# Nanobody variants against the heme-degrading monooxygenase HmoA

The target is bacterial HmoA: MIVTVFRSRLKDEGRADYFDLAPQMGALAQTMPGYRSHKVFTAEDGERVVIVEFDDEASQHDWSVNPLHVDAKKQGRANFYAEYSVQVCEVRRESRFKAGGS

The starting binder is a nanobody, numbered sequentially along its chain: QVQLQESGGGLVQPGGSLRLSCAASGDYSSIIAFGWYRQAPGHQRELVAVKIGEDIAMYTESVKGRFTISRDNARKMVYLQMNSLKPEDTAVYYCNATSRIWRGGRPVREDYWGQGTQVTVSS

Predicted complex (target, then binder):
Amino acid sequence: MIVTVFRSRLKDEGRADYFDLAPQMGALAQTMPGYRSHKVFTAEDGERVVIVEFDDEASQHDWSVNPLHVDAKKQGRANFYAEYSVQVCEVRRESRFKAGGS
Amino acid sequence: QVQLQESGGGLVQPGGSLRLSCAASGDYSSIIAFGWYRQAPGHQRELVAVKIGEDIAMYTESVKGRFTISRDNARKMVYLQMNSLKPEDTAVYYCNATSRIWRGGRPVREDYWGQGTQVTVSS
């Protein structure tokens, strides 16, 4: 399993356009072969983290080169992000817990 | 299983318009997205437009503002309205459907393709 950790901070300008585009990228990701999940987190200081999970490296690569996703990344770099970083990680070990009754 | 059949291709002059149609049959309710792709001779098949659910349409840069993808669930039809056509739009156009089916508690994604319809722009 391949996990992408995308950390970012938004500029003050263009936030409305960003929040229009970002859900569309989530919807597009869900149509990709090997997609497992994604989730967005926002820290109290405004840092955003997007975690995206794919079955394997080939599936994550297909997502990374999708022309609609590539165009959105260009828009993000030009217009929305003050800074960002991306880590593409292989899951070496996993443990899960779910409390009873939930 | 989903079956797709395109129609509406043809010969048109530069600047002209065509509307492509794609009739979907089979397990329509499993479909999460429709797409239009095209392939010119000697090139790989490339994405043109995608329709995700009812509200999301996205286009490659080369067709933005000229092409519109739409969906009619009552008729089980997907359309590509192509305006301001250029010679570089000449290709075989393919309808695509992506479905999601649950098996053993996990989602399985499948893609379905039509046979293609030829669009030719220019003399």

Every structure and every verdict on binding here comes from computation, not measurement.

## CDR2 and CDR3 against the target's helices

If the binder takes on M58→H, Y59→W and R109→W, its complex with HmoA is predicted to form far less readily. In the starting design, M58 of CDR2 packs against the target's Q24, L28 and L68, while its neighbour Y59 only grazes L68. R109 of CDR3 hydrogen-bonds to the target backbone at Q30 and Y35 and leans on Y35. The variant has no reliable pose, and the three mutations cannot be judged separately. The starting design remains the incumbent, the best so far.

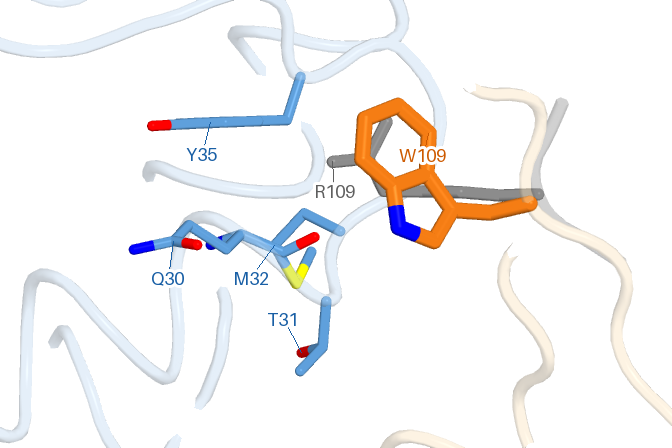
R109→W is shown near target Q30, T31, M32 and Y35, with the variant laid onto the earlier pose, the old side chain gray, the new one orange and target residues blue. Here and below, any dashes link polar atoms that lie close in one sampled model; the text counts only contacts that most of the models share.

The I52→M variant is predicted to engage the target far less strongly than the incumbent does. I52, in CDR2, rests on A27, L28 and T31 of a target helix, and with methionine the model finds no convincing placement for the binder. Both side chains are hydrophobic, which suggests that shape matters here: compact, branched isoleucine may fit where a longer, more flexible chain does not.

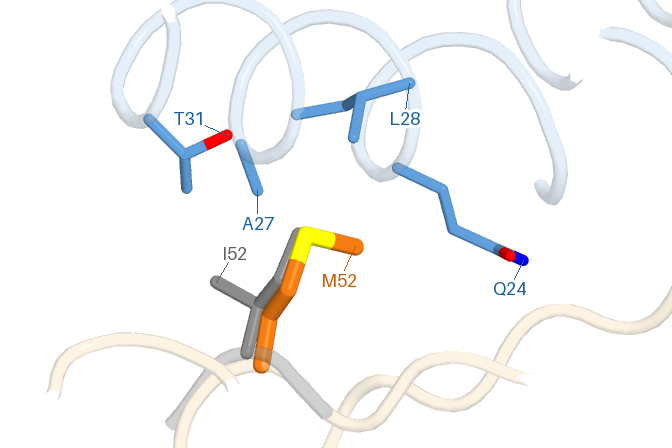
I52→M is shown with target Q24, A27, L28 and T31.

Under E54→D and D111→E, the predicted affinity moves upward, and this variant becomes the incumbent. Neither position, in CDR2 and CDR3 respectively, holds a steady target contact before or after, and both keep their negative charge. Elsewhere, binder M58 adds packing on target M25, while binder R109 gives up its backbone hydrogen bond to target Q30, gains one to T31 and settles against M32. The effect may be indirect, through loop conformation, and neither mutation can be credited alone.

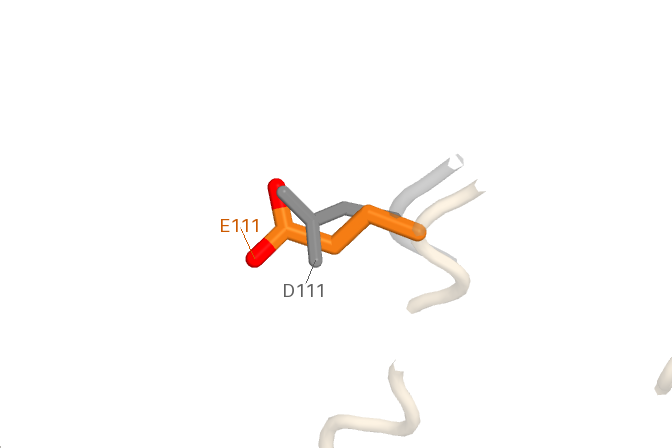
D111→E is shown with no target residue close enough to be drawn.

Applied to the incumbent, I56→T with R109→K disfavors binding in the prediction. Threonine keeps the CDR2 contact that I56 makes with target Q24. Lysine hydrogen-bonds to the target backbone at Q30 and M32 instead of T31, and its packing shifts from M32 and P33 to T31 and M32. Binder R106 approaches the like-charged target R36, although a similar pairing of binder E61 with target D71 disappears. These mixed changes single out no cause.

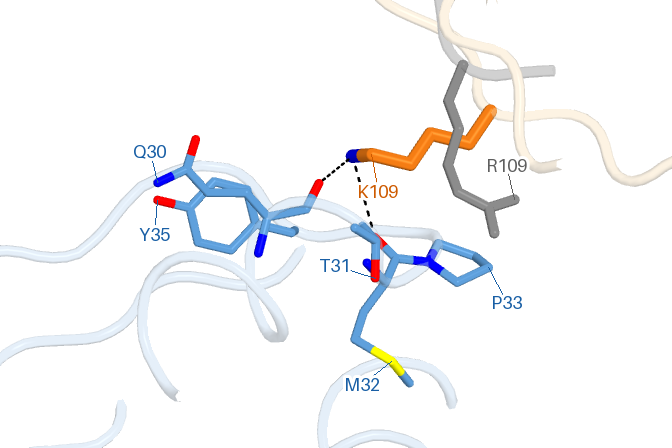
R109→K is shown with target Q30, T31, M32, P33 and Y35.

If the binder undergoes M58→H alone, the complex is expected to form far less readily. M58 lies across the target's Q24, M25, L28 and L68, a largely nonpolar patch between helices, and the histidine variant cannot be placed with confidence. A rigid, polar ring probably suits this patch poorly. This mutation could by itself account for the earlier triple variant's result, which therefore says little about its two tryptophans.

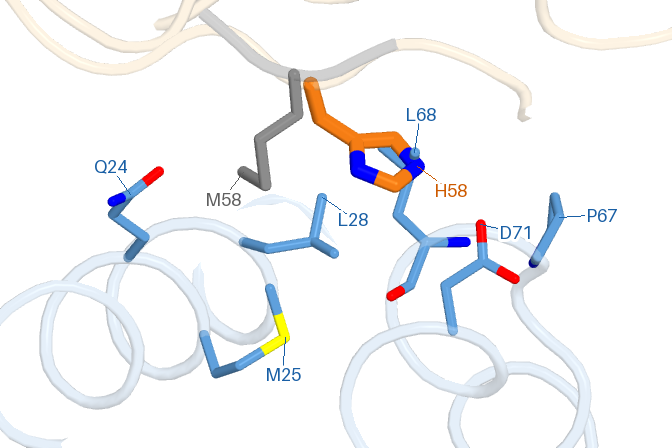
M58→H, laid onto the earlier pose, is shown with target Q24, M25, L28, P67, L68 and D71.

## Around target T31 and Q24

The variant carrying I32→L, I52→R and R100→H is modelled as engaging the target much less strongly than the incumbent. Beforehand, I32 of CDR1 packs on target T31, I52 covers A27, L28 and T31, and R100 of CDR3 brushes Q30 and Y35. No dependable pose remains. A long, charged arginine on the nonpolar site of I52 is a plausible cause, but it is not isolated here.

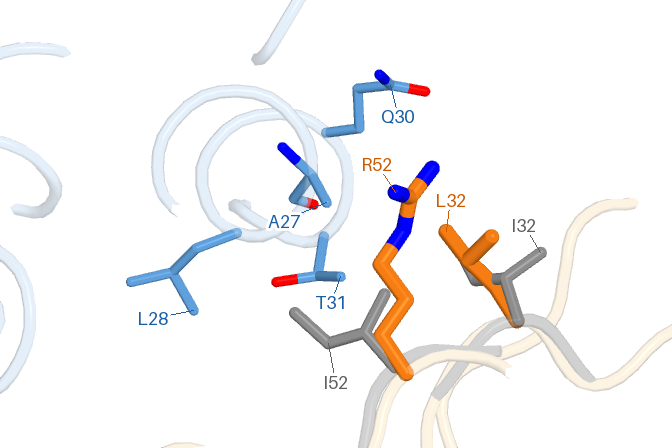
I52→R and I32→L, laid onto the earlier pose, are shown with target A27, L28, Q30 and T31.

Under I52→K, the computed affinity moves sharply downward. The packing on target A27, L28 and T31 gives way to an uncertain pose. Burying lysine's charge would be costly, but uncharged methionine also fares badly, so the likely common cause is the loss of isoleucine's close fit.

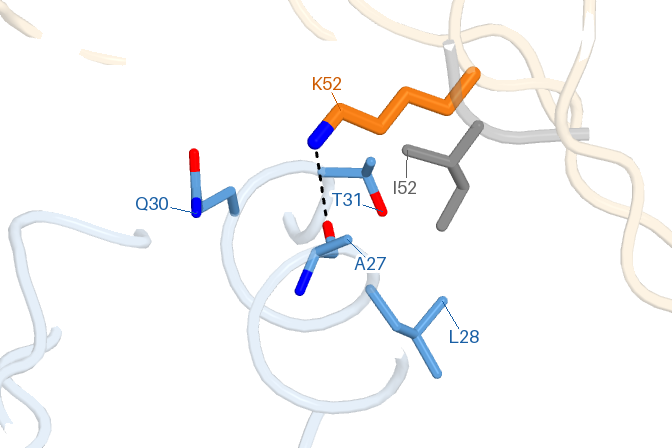
I52→K is shown with target A27, L28, Q30 and T31.

Applied to the incumbent, R109→D is predicted to disfavor binding heavily. Arginine hydrogen-bonds to the backbone of target T31 and lies against M32 and P33, where the helix runs into a loop. The aspartate variant has no trustworthy pose. Backbone carbonyls exposed at the end of a helix tend to be poor neighbours for a negative charge, and aspartate offers little nonpolar surface in return.

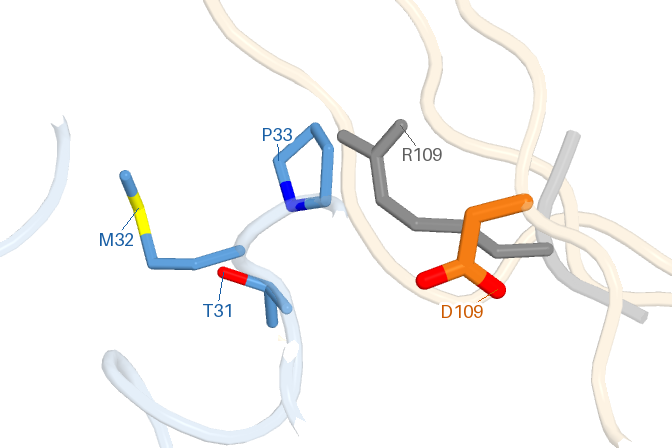
R109→D is shown with target T31, M32 and P33.

If the binder undergoes I56→A, its modelled complex forms far less readily. Isoleucine packs on target Q24, whereas alanine scarcely reaches it, and across the interface binder R109 loses its packing on target M32. Position 56 seems to need enough side chain to cover Q24, and that contact may help seat the whole binder.

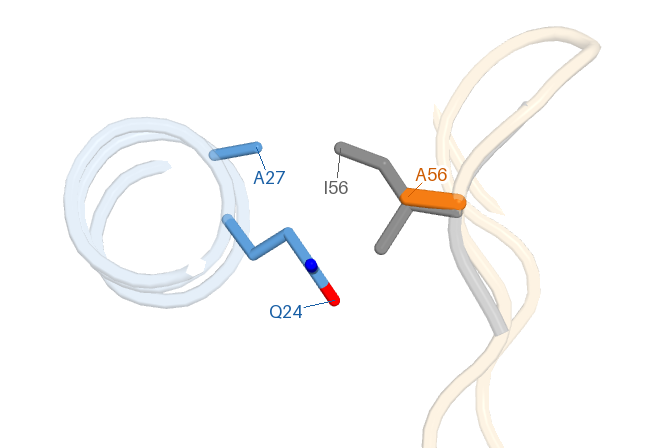
I56→A is shown with target Q24 and A27.

The variant with A57→L, T98→V and R109→K is predicted to engage HmoA much less strongly than the incumbent. Position 57 in CDR2 only skims target Q24 with either side chain, as position 98 in CDR3 does T31. Lysine hydrogen-bonds to the backbone of target Q30 but loses arginine's packing on M32 and P33, and binder R106 again nears target R36. Both variants containing K109 lose ground, though always alongside other mutations.

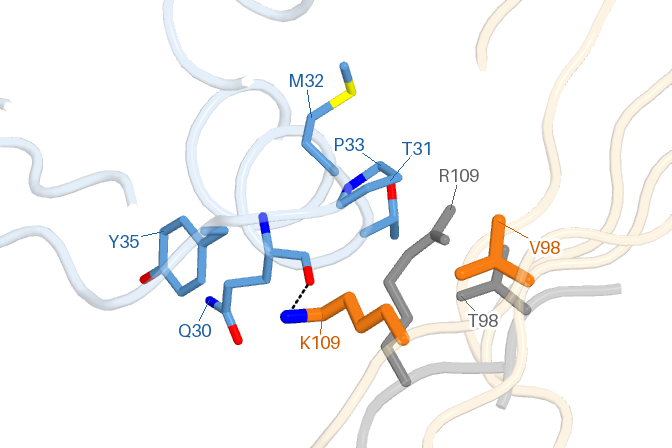
R109→K and T98→V are shown with target Q30, T31, M32, P33 and Y35.

## The loop after target T31 and the L68 patch

Under R109→P, the predicted affinity moves upward, making this variant the incumbent. Proline gives up arginine's hydrogen bond and packing, and only lightly touches the target from Q30 through Y35. New contacts appear elsewhere: binder T98 packs on target T31, binder R100 hydrogen-bonds to Q30, and framework T60 meets P67. Proline restricts the backbone, so it may hold CDR3 in a shape that lets other residues settle. A hydrogen bond from position 109 is evidently dispensable.

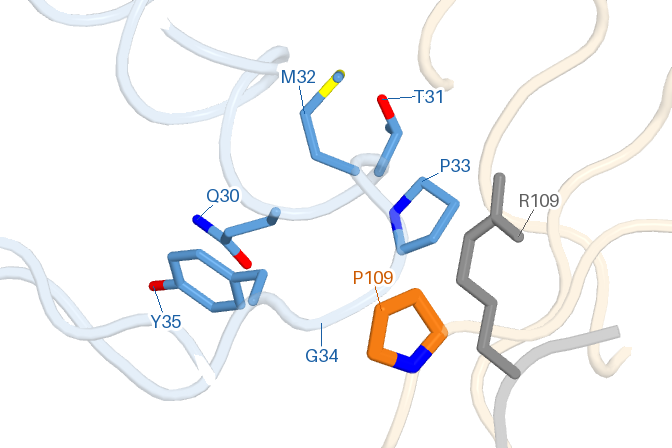
R109→P is shown with target Q30, T31, M32, P33, G34 and Y35.

Applied to the incumbent, the combination of M58→L, Y59→L and E110→Y favors binding in the model and is carried forward. L58 packs only on target L68, a narrower footprint than methionine's, but unlike histidine it keeps the position nonpolar. L59 grazes L68 as tyrosine does, and position 110 in CDR3 still has no steady contact. Binder T60 gains packing on target L68, and binder P109 on M32. The gain may come from this reseating, and it belongs to the three mutations together.

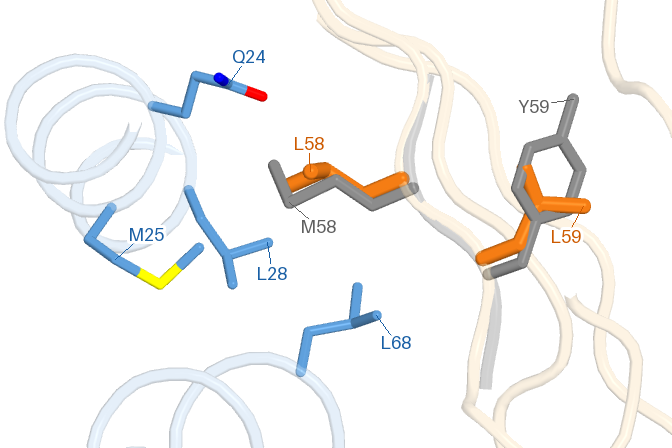
M58→L and Y59→L are shown with target Q24, M25, L28 and L68.

If the binder receives I52→S and R106→P, the complex is predicted to form far less readily, and its pose becomes uncertain. Serine is small and polar for the surface that I52 covers on target A27, L28 and T31. Proline removes a CDR3 arginine that forms a salt bridge with target D55 and packs on R36 despite their shared charge. Either loss could matter, though the result agrees with the other replacements of I52.

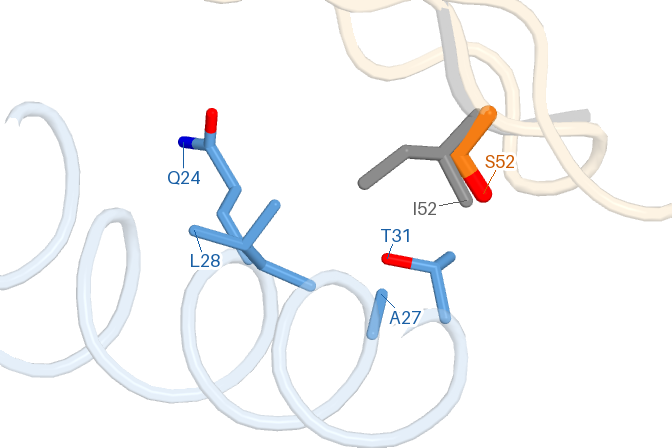
I52→S, laid onto the earlier pose, is shown with target Q24, A27, L28 and T31.

The L59→Q variant is expected to engage the target about as strongly as the incumbent, which stays in place with L59. Glutamine, like leucine, makes only glancing contact with target L68. Position 59 appears peripheral enough to accept a polar or a nonpolar side chain.

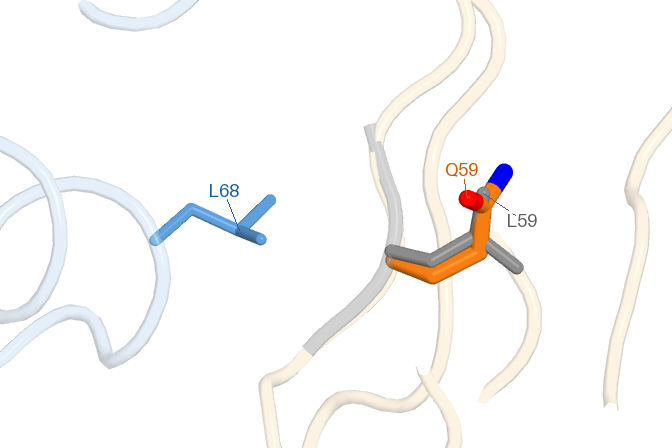
L59→Q is shown with target L68.

## CDR1, CDR2 and CDR3 around target L28 and T31

Under I56→L and P109→A, the modelled affinity moves downward. Leucine preserves the packing on target Q24. Proline by now rests on target T31 and M32, whereas alanine merely brushes M32 and P33, and binder T60 slips off target L68. Losing proline's ring and rigidity is a reasonable explanation, although the changed branching at position 56 may contribute.

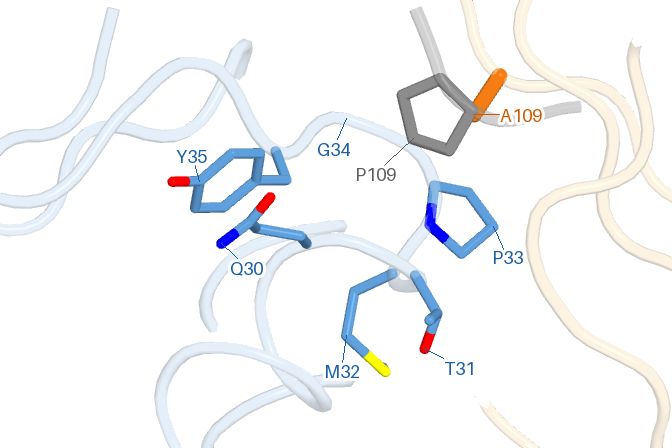
P109→A is shown with target Q30, T31, M32, P33, G34 and Y35.

Applied to the incumbent, I32→L, L59→Q and R100→G together disfavor predicted binding. L32 loses isoleucine's contact with target T31, G100 loses arginine's light touch on Q30, and Q59 still skims L68. Since L59→Q is about neutral alone, the cost probably lies with the other two mutations, through lost packing or a more flexible CDR3.

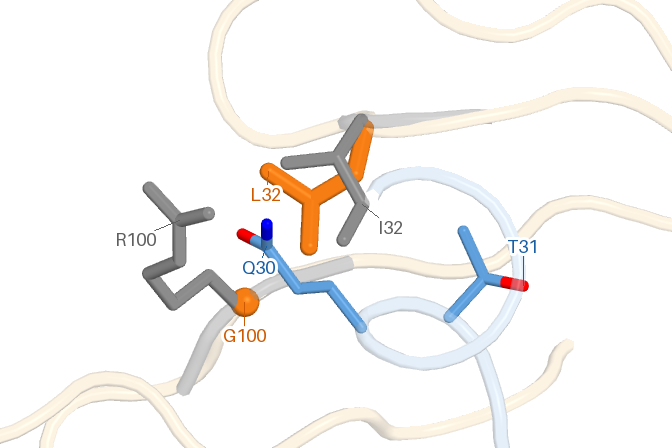
I32→L and R100→G are shown with target Q30 and T31.

If the binder undergoes A33→Y, V50→Q and P109→Y, its complex is computed to form far less readily. In the incumbent, A33 of CDR1 sits against target T31, V50 of CDR2 bridges L28 and L68, and P109 lies on T31 and M32. The variant yields no credible pose. Two bulky rings could crowd T31, and glutamine brings a polar amide between two leucines, but these effects cannot be separated.

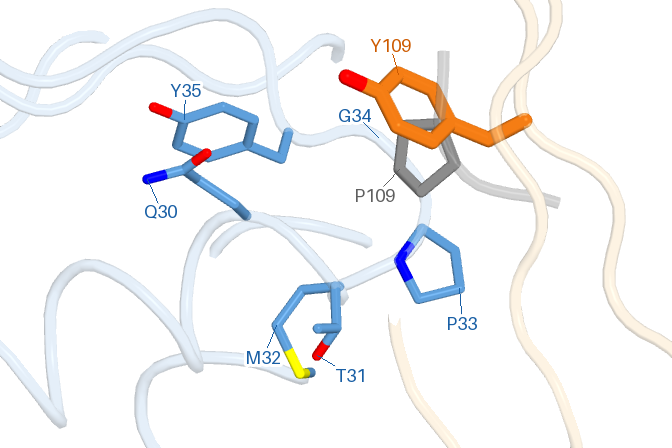
P109→Y, laid onto the earlier pose, is shown with target Q30, T31, M32, P33, G34 and Y35.

The variant with I32→T, V50→L and P109→L is predicted to engage the target far less strongly than the incumbent. T32 has no steady contact, L50 keeps target L68 but loses L28, and L109 only skims the target from Q30 to P33. Packing also disappears between binder T60 and target L68, binder T98 and target T31, and binder R106 and target R36. The interface seems to loosen broadly, with no one mutation identifiable as the cause.

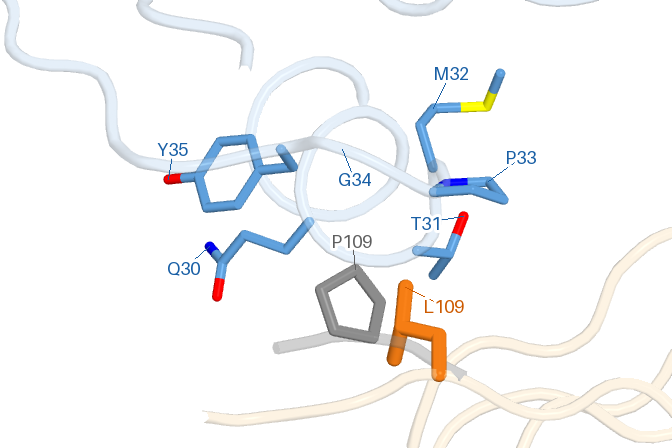
P109→L is shown with target Q30, T31, M32, P33, G34 and Y35.

## What HmoA wants from a binder

The best design overall carries E54→D, M58→L, Y59→L, R109→P, E110→Y and D111→E. Its modelled interface is confident, and it is predicted to bind far better than the starting design.

Its sequence is: QVQLQESGGGLVQPGGSLRLSCAASGDYSSIIAFGWYRQAPGHQRELVAVKIGDDIALLTESVKGRFTISRDNARKMVYLQMNSLKPEDTAVYYCNATSRIWRGGRPVPYEYWGQGTQVTVSS

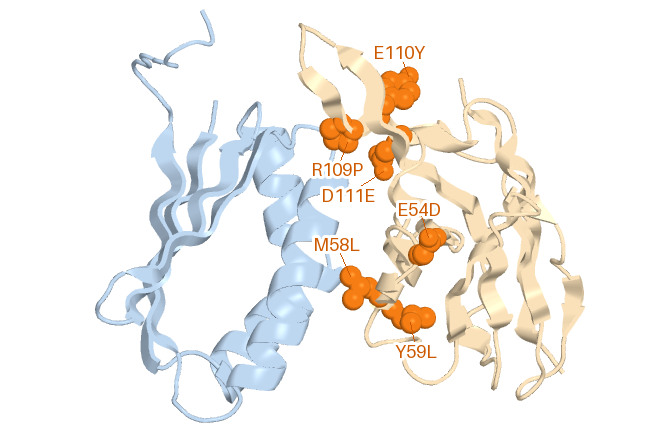
The whole final complex is shown with the target pale blue, the binder pale orange and the side chains that differ from the start as orange spheres.

The predictions favor compact, mostly nonpolar side chains against the target's helices. Binder I52 covers target A27, L28 and T31, with I32, A33 and T98 also gathered on T31, and I56 covers Q24. Binder V50 spans target L28 and L68, while L58 and the framework residues L47 and T60 pack on L68, the last two also reaching P67. Single mutations make the clearest case for isoleucine at 52, more than a methyl group at 56 and a nonpolar residue at 58. Position 59 is more permissive.

At the target's T31 and M32, the predictions favor proline at binder position 109. Beside it, binder E111 ends up against target P33, and binder R106 pairs with target D55. Like charges remain close, binder R106 to target R36 and binder E61 to target D71, and no variant tests either in isolation.

The mutations most clearly to avoid are methionine or lysine at 52, alanine at 56, histidine at 58 and aspartate at 109. Replacements at 32, 33 and 50, and larger hydrophobic residues at 109, also fare poorly in the predictions, though that evidence comes only from combined mutations.